# A nanobody against holo-[acyl-carrier-protein] synthase

The chemical problem at this site on holo-[acyl-carrier-protein] synthase from Gammaproteobacteria was that greasy and charged groups lay close together. Its helices and loops mixed phenylalanines and aliphatic side chains with arginines and a few acids, so a binder covering the nonpolar surface also had to accommodate the charges beside it.

The target sequence was: MIHGIGTDIVDIRRIQSAVDQFGDRFPARILGQNELTQYGLLSNSGKARFLAKRFSLKEAAAKALGTGFRNGVILKNFNLSHDELGKPLLRLSGKAREIAQANGVNESHVSLSDEKNYTVAYVIMTT

The starting nanobody, a VHH of 112 residues, was: EVQLVESGGGLVQAGGSLRLSCVASGIAVELSILAWYRQPPGNERDWVATIFDDITYYADSVKGRFTVSRDNAKNTLYLQMNSLEPEDTATYYCWDQLYDIWGQGTLVTVSS

A model of the two together, with the target as the first chain:
């Protein structure tokens, strides 16, 4: 049973502009600690693309959950990892996990795609 | 959908004060890069102020007179305008930098 679907598209150039303008404060608002470690190892162009993918994914995930970033749900509650074959996996923590559990959500399915200037994320949450 | 809706504009005498509001939906203002712009009659939109996290920036023409702030619980961006001058007459817009979304605007008229 589908609990919810979310999608989000973001212009990587606007993410790059935010990084240039606000420095490390910008990724620190979006990324959790493990993601910040990965981010720190990337080139400047790689940083903007990484951040855009994570931002769009977390926005899409909050939409799929049905809350957006309300009721204590924050960007850091959504964490992307990959399995051994590179398949993206979404893990929820904190308030987002509590809400997902309360609604019987037991799986999240994610896909990301990007072009030169845009990234799109798509999230389906199932019960 | 992301939407921004401005309010609080009106007619005010020079030297007066006014507070504008921008109510957001579809985004969390505390996570957003938000700005105020203004468009004087017959002119282009001019940047007024930007807020991100606890960082604020102001155009030189409004420094010391205008203060941008937000209320995360109401998901609302504010612009406190003090010591208003006739040159502040404009339609004021809020803008989300990451999604490139504008509100409809609210008119401020400052009479001498």
């Amino acid at each position: 049973m589908i609990h919810g679907i979310g999608t989000d598209i973001v212009d990587i150039r606007r993410i790059q502009s935010a990084v240039d303008q606000f420095g490390d404060r910008f990724p620190a608002r979006i990324l959790g600690q493990n993601e910040l470690t990965q981010y720190g190892l990337l080139s400047n162009s790689g940083k903007a693309r990484f951040l855009a993918k994570r931002f769009s994914l977390k926005e899409a995930a909050a939409k799929a959950l049905g809350t957006g970033f309300r009721n204590g749900v924050i960007l850091k509650n959504f964490n992307l990892s990959h399995d051994e074959l590179g398949k993206p996996l979404l893990r929820l923590s904190g308030k987002a996990r509590e809400i997902a559990q309360a609604n019987g959500v037991n799986e999240s399915h994610v896909s990301l795609s990007d072009e030169k200037n845009y990234t799109v994320a798509y999230v389906i949450m199932t019960t | 959908e992301v939407q921004l809706v401005e309010s609080g504009g009106g007619l005010v005498q020079a030297g007066g004060s006014l507070r504008l509001s921008c109510v957001a939906s579809g985004i969390a203002v505390e996570l957003s890069i938000l700005a105020w712009y203004r468009q004087p009659p017959g002119n282009e939109r001019d940047w007024v102020a930007t807020i991100f996290d606890d960082i604020t920036y102001y155009a030189d023409s409004v420094k010391g007179r205008f203060t941008v702030s937000r209320d995360n619980a109401k998901n609302t961006l504010y612009l406190q305008m003090n010591s208003l001058e006739p040159e502040d007459t404009a339609t004021y817009y809020c803008w989300d930098q990451l999604y490139d979304i504008w509100g409809q605007g609210t008119l401020v008229t400052v009479s001498s």

All structures and binding outcomes described here came from computation, not from measurement. Residues were numbered sequentially along each chain, without an antibody numbering scheme. At each step a script made an edit to the parent, meaning the best design up to that point.

1. Aspartate 53 to asparagine altered a binder residue in CDR2 that formed salt bridges with the target's Arg25 and Arg29. The result was a large predicted loss, and the starting design remained the parent. The variant could not be placed reliably on the target. Because asparagine has nearly the shape of aspartate without its charge, the likely cause was the missing attraction to the arginines.

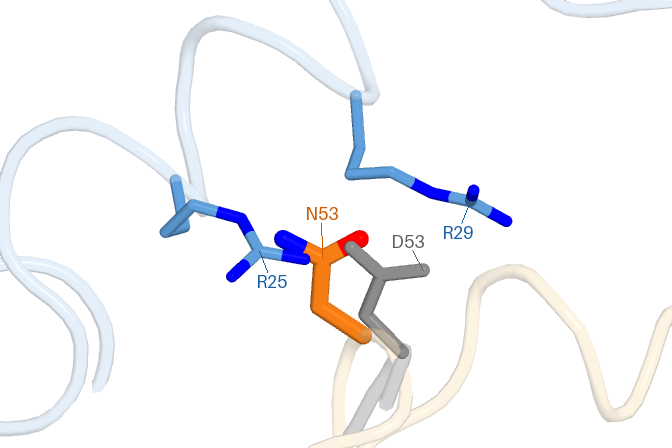
Aspartate 53 to asparagine is overlaid on the parent's pose, with the old side chain gray, the new one orange, and target Arg25 and Arg29 blue. Only one of the repeated predictions is pictured each time, with dashes for its possible hydrogen bonds; the description keeps to bonds found in a majority of the models.

2. In CDR3, leucine 98 to lysine replaced a side chain that rested against target Phe26 and Phe55. The modelled interaction got much weaker, and the edit was dropped. No dependable binding arrangement emerged, but a charged amine would plausibly be costly to strip of water on such a nonpolar patch.

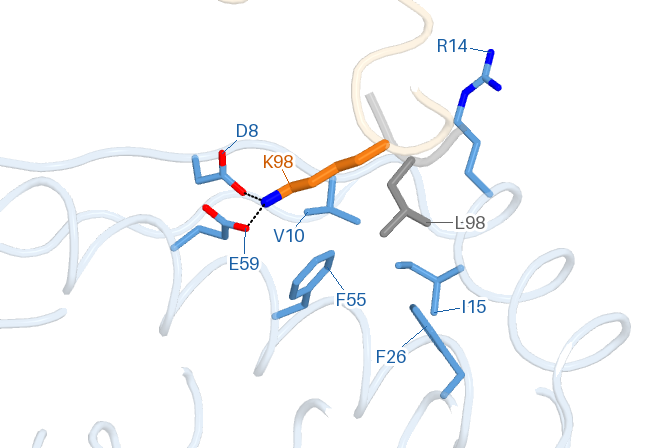
Leucine 98 to lysine is shown with target Asp8, Phe26, Phe55, Glu59 and their neighbours.

3. Leucine 98 to phenylalanine put an aromatic ring at the same position, facing target Phe26 and Phe55. A large predicted loss followed, so leucine stayed. The binder's placement was again uncertain. Nonpolar character alone was apparently not enough, and the rigid, wider ring may not have fitted where the branched leucine did.

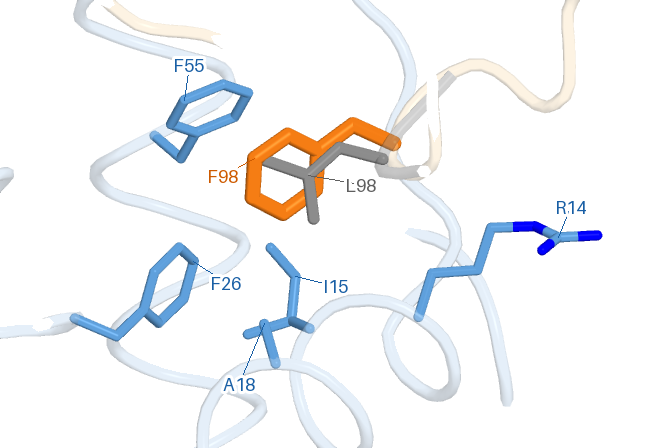
Leucine 98 to phenylalanine appears among target Arg14, Ile15, Ala18, Phe26 and Phe55.

4. Phenylalanine 52 to leucine changed the CDR2 residue that lay against target Phe22, Arg25, Phe26 and Arg29. The modelled interaction weakened, and the parent was kept. There was no trustworthy structure to inspect. Leucine probably offered too little flat surface for a patch of phenyl rings and arginines, both of which pair well with aromatic faces.

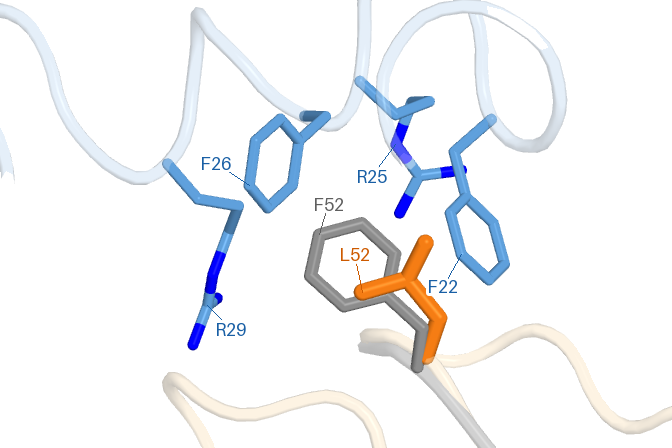
Phenylalanine 52 to leucine is overlaid on the parent's pose beside target Phe22, Arg25, Phe26 and Arg29.

5. Tyrosine 57 to isoleucine exchanged a CDR2 ring that touched target Phe22 for a smaller, branched side chain. This gave a predicted gain, and the variant became the parent. Ile57 itself made no persistent contact with the target, but binder Ile55 now reached Phe22, and binder Leu98 reached target Ile15. The benefit therefore seemed indirect, as though removing the tyrosine had let other nonpolar side chains settle closer.

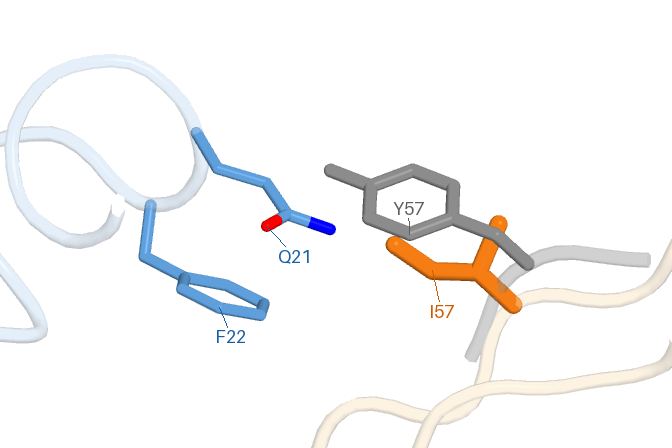
Tyrosine 57 to isoleucine is drawn with target Gln21 and Phe22.

6. Glutamine 97 to aspartate edited a CDR3 residue that, in the new parent, hydrogen-bonded to target Gln21. The predicted loss was large, and glutamine was retained. The variant had no well-defined position on the target. A shorter side chain that cannot donate a hydrogen bond may have failed to engage Gln21, while also bringing a charge to the interface.

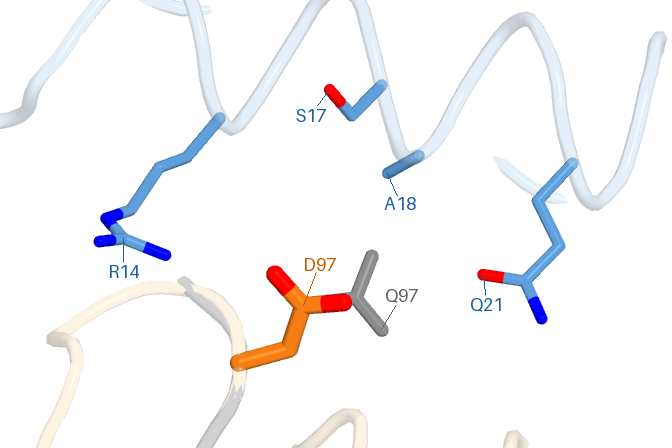
Glutamine 97 to aspartate is shown near target Arg14, Ser17, Ala18 and Gln21.

7. Phenylalanine 52 to tyrosine added a hydroxyl to the ring that contacted target Phe22, Arg25, Phe26 and Arg29. The modelled interaction got weaker, and the edit was set aside. The binder adopted a different pose, with its Tyr52 against target Phe69. One reading was that the original patch had neither room nor a partner for a polar group at the ring's tip.

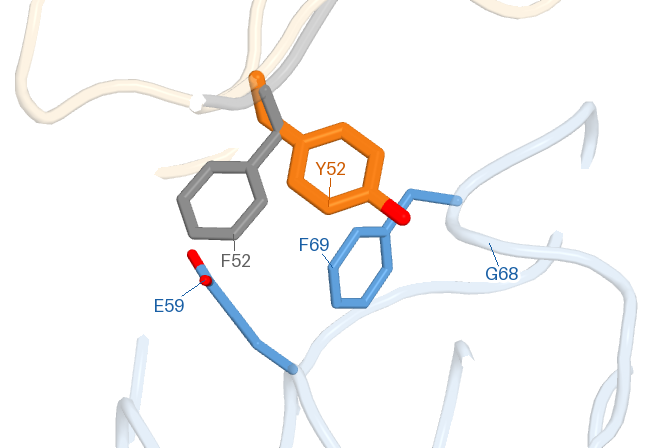
Phenylalanine 52 to tyrosine is shown with the parent laid onto the variant's pose, near target Glu59, Gly68 and Phe69.

8. In CDR1, leucine 31 to phenylalanine enlarged a side chain that touched target Phe69 and Leu75. The modelled interaction got stronger, and the edit was carried forward along with Ile57. Phe31 kept those contacts and added target Arg29 and Ile74, while neighbouring binder Glu30 gained a salt bridge to Arg29. The ring probably filled space that leucine had left open, linking the target's nonpolar loop residues to the arginine on its helix.

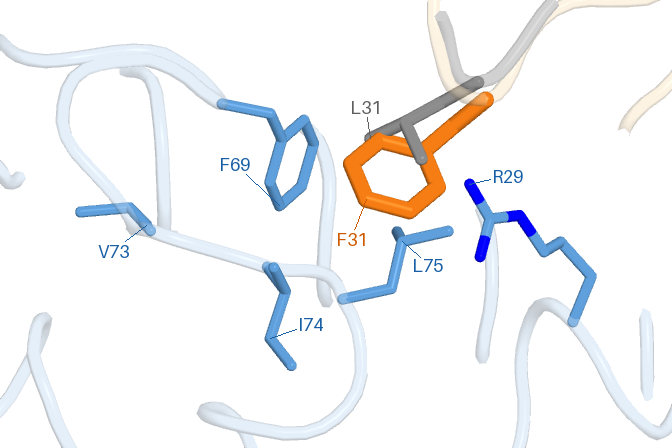
Leucine 31 to phenylalanine appears with target Arg29, Phe69, Val73, Ile74 and Leu75.

9. Phenylalanine 52 to histidine placed a smaller, more polar ring at the position bordered by target Phe22, Arg25, Phe26 and Arg29. It produced a large predicted loss and was not kept. The complex could not be modelled with confidence. An aromatic ring as such seemed insufficient, perhaps because imidazole buries less nonpolar surface and has nitrogens that need hydrogen-bond partners.

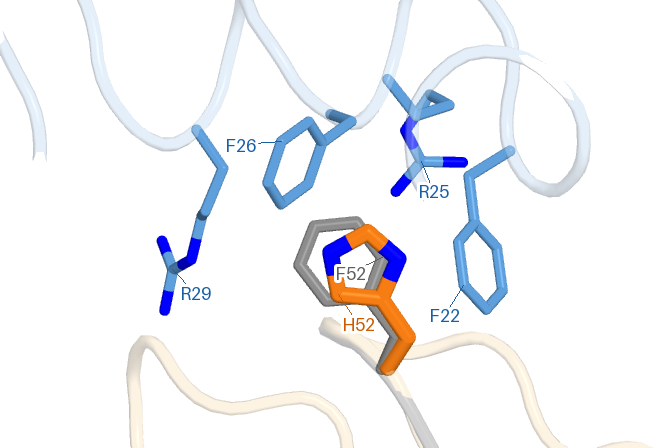
Phenylalanine 52 to histidine is superposed on the parent's pose with target Phe22, Arg25, Phe26 and Arg29.

10. Phenylalanine 52 to glutamine substituted a flexible amide for the ring lying on those same target phenylalanines and arginines. The modelled interaction became far weaker, leaving the parent unchanged. No reliable pose was found. Glutamine presumably gave up the ring's packing and was harder to remove from water as well.

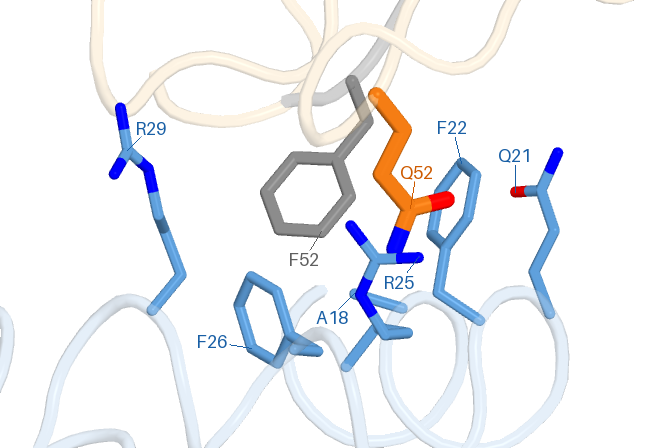
Phenylalanine 52 to glutamine is overlaid on the parent's pose among target residues including Phe22, Arg25, Phe26 and Arg29.

11. Leucine 98 to proline changed a side chain that by then touched target Arg14, Ile15, Phe26 and Phe55. The outcome was a large predicted loss, and the edit was discarded. Pro98 reached only Phe55. Binder Gln97 lost its backbone hydrogen bond with target Arg14 and its hydrogen bond to target Gln21, and binder Glu30 lost its backbone hydrogen bond with target Arg29. Proline likely both covered less surface and bent CDR3 enough to disturb the wider interface.

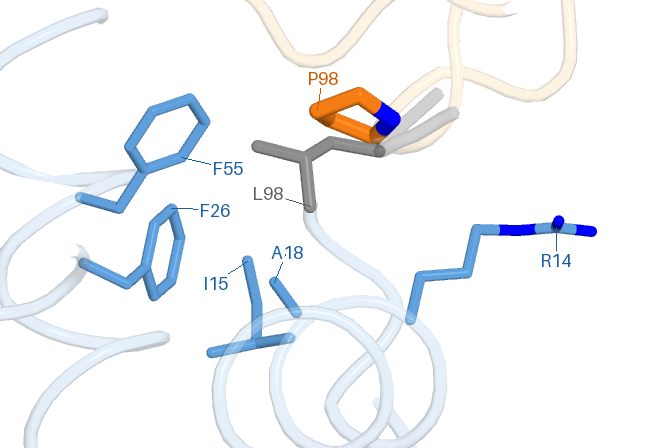
Leucine 98 to proline is drawn with target Arg14, Ile15, Ala18, Phe26 and Phe55.

12. Leucine 98 to lysine was tried on the current parent, where the leucine met target Arg14, Ile15, Phe26 and Phe55. As in step 2, the modelled interaction got much weaker and the edit was rejected. This time the contacts could be read: Lys98 formed salt bridges with target Asp8 and Glu59 and lay against Val10 and Phe55. Other contacts appeared, including binder Thr50 with target Phe22 and binder Ile57 with target Gln21. However, binder Ile33 left target Ala18, binder Phe52 left target Arg25, and binder Glu30 lost its backbone hydrogen bond with target Arg29. The new salt bridges apparently did not repay the lost packing and the cost of burying charge.

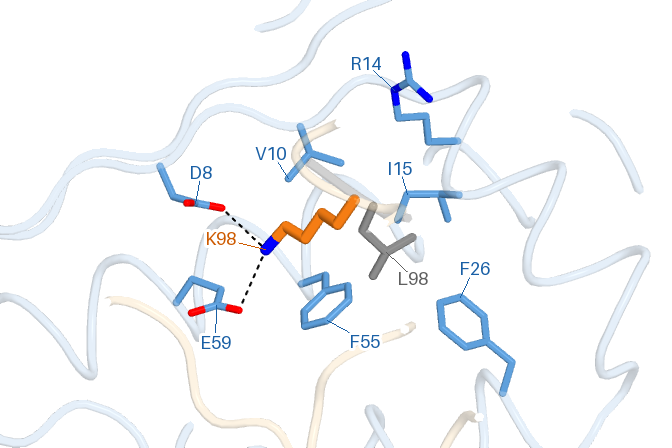
Leucine 98 to lysine is shown among target Asp8, Val10, Arg14, Ile15, Phe26, Phe55 and Glu59.

13. Aspartate 100 to glutamate lengthened the CDR3 acid that lay against target Arg14 and formed a salt bridge with it. The predicted loss was large, so aspartate stayed. Glu100 preserved both interactions, but binder Gln97 lost its backbone hydrogen bond with Arg14. The extra methylene may have shifted the loop or the arginine, although the contacts did not fully explain so large an effect.

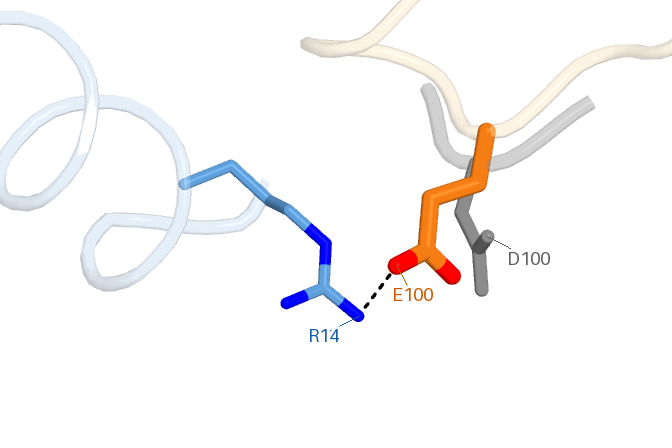
Aspartate 100 to glutamate appears beside target Arg14.

14. Phenylalanine 52 to tryptophan brought a larger ring system to the position touching target Phe22, Arg25, Phe26 and Arg29. A predicted gain followed, and Trp52 joined Phe31 and Ile57 in the parent. Tryptophan touched the same target residues, so new partners did not account for the gain. The indole probably covered them more fully and offered the arginines a broader aromatic face, without the projecting hydroxyl of tyrosine.

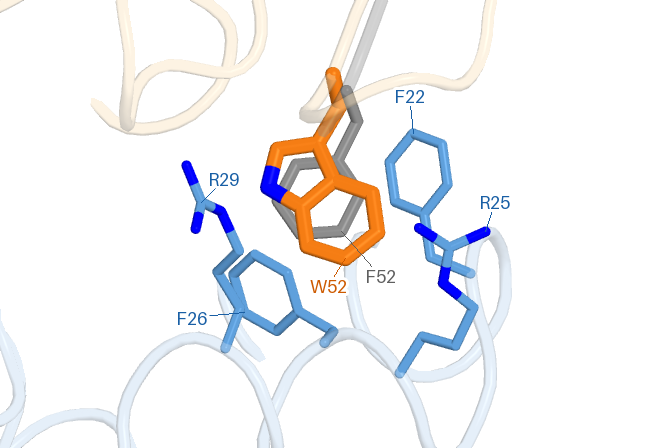
Phenylalanine 52 to tryptophan is drawn with target Phe22, Arg25, Phe26 and Arg29.

15. Tyrosine 99 to isoleucine replaced a CDR3 residue that hydrogen-bonded to target Asp8 and rested on Asp8 and Phe55. The modelled interaction weakened sharply, and tyrosine was kept. Ile99 only grazed target Arg14, and the backbone hydrogen bond between binder Glu30 and target Arg29 disappeared. Isoleucine seemed to lack both the reach and the polar tip that this part of the site favored.

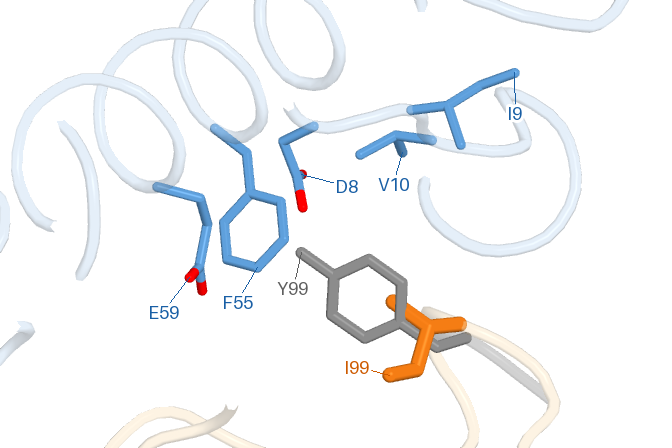
Tyrosine 99 to isoleucine is shown with target Asp8, Ile9, Val10, Phe55 and Glu59.

16. Isoleucine 33 to tyrosine altered the CDR1 side chain that sat against target Phe22 and Phe26. This brought a large predicted loss and was not carried forward. The variant's position on the target remained unresolved. A long ring ending in a hydroxyl may have crowded a nonpolar patch that binder Trp52 also occupied.

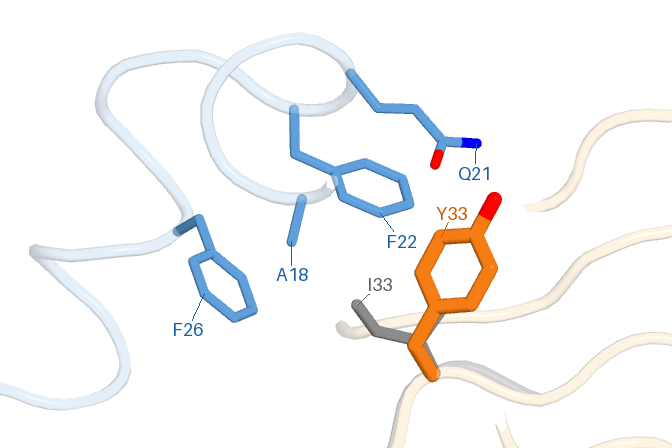
Isoleucine 33 to tyrosine is overlaid on the parent's pose near target Ala18, Gln21, Phe22 and Phe26.

17. Aspartate 53 to threonine removed the carboxylate from a residue that paired with target Arg25 and Arg29 and also lay against Arg29. The modelled interaction was much weaker, and the parent stood. Thr53 hydrogen-bonded to Arg25 and still touched Arg29, but the salt bridges were gone, as was binder Glu30's backbone hydrogen bond with Arg29. Together with step 1, this suggested that neutral hydrogen bonding could not substitute for negative charge here.

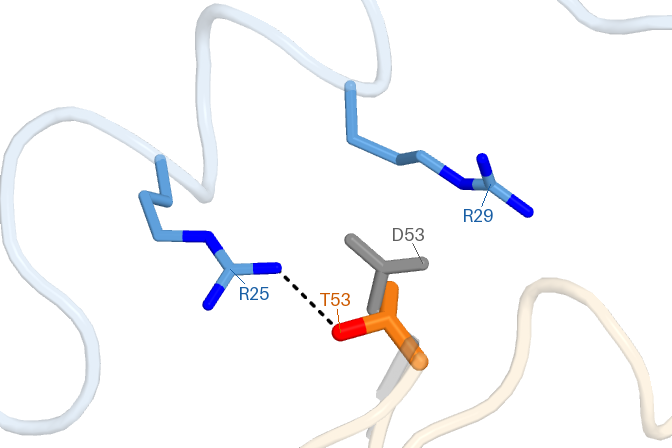
Aspartate 53 to threonine appears with target Arg25 and Arg29.

18. Tryptophan 52 to aspartate put a small acid in place of the indole that covered target Phe22, Arg25, Phe26 and Arg29. The result was a large predicted loss, and tryptophan remained. The binder moved to a different pose, in which its Asp52 touched target Phe69 and sat near the like charge of target Glu59. Although arginines bordered the original position, it appeared to need broad packing more than an opposite charge.

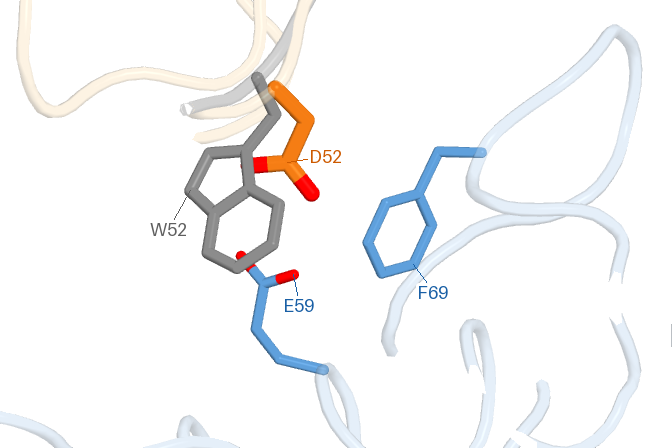
Tryptophan 52 to aspartate is shown with the parent laid onto the variant's pose, beside target Glu59 and Phe69.

The best design was the one from step 14, which combined tyrosine 57 to isoleucine, leucine 31 to phenylalanine and phenylalanine 52 to tryptophan. It showed a large predicted gain over the start, and its interface was modelled with confidence.

Its sequence was: EVQLVESGGGLVQAGGSLRLSCVASGIAVEFSILAWYRQPPGNERDWVATIWDDITIYADSVKGRFTVSRDNAKNTLYLQMNSLEPEDTATYYCWDQLYDIWGQGTLVTVSS

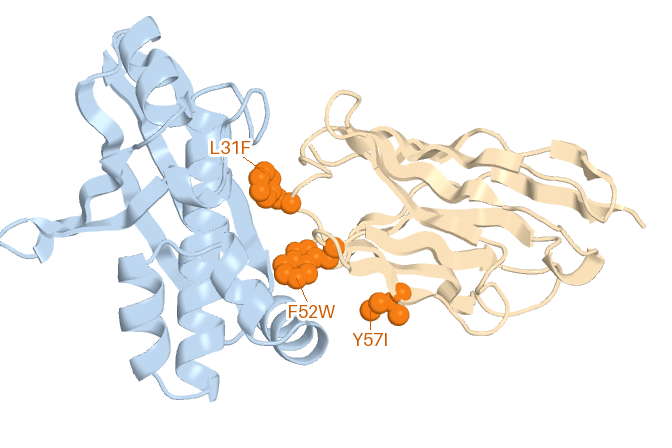
The whole final complex is shown with the target pale blue, the binder pale orange, and the edited side chains Phe31, Trp52 and Ile57 as orange spheres.

Overall, the predictions favored a closely fitted nonpolar core with acids facing the target's arginines. Large aromatic side chains suited binder position 52, where tryptophan covered target Phe22, Arg25, Phe26 and Arg29, and position 31, where phenylalanine spanned target Arg29, Phe69, Ile74 and Leu75. Branched aliphatic residues were preferred over the rings tried at positions 33 and 98, both next to target Phe26. At position 57, isoleucine was favored over tyrosine even without a lasting contact of its own.

Around that core, the predictions favored aspartate at binder position 53 for target Arg25 and Arg29, and aspartate over glutamate at position 100 for target Arg14. They also favored keeping binder Gln97 for target Gln21, and binder Tyr99 for target Asp8 and Phe55. Binder Glu30 and Asp54 formed further salt bridges but were never edited, so their importance was untested. The changes to avoid, by these predictions, were neutralizing position 53, giving position 52 a smaller side chain or a hydroxyl-tipped ring, putting lysine or proline at 98, and trading nonpolar packing for a charge merely because an opposite charge lay nearby.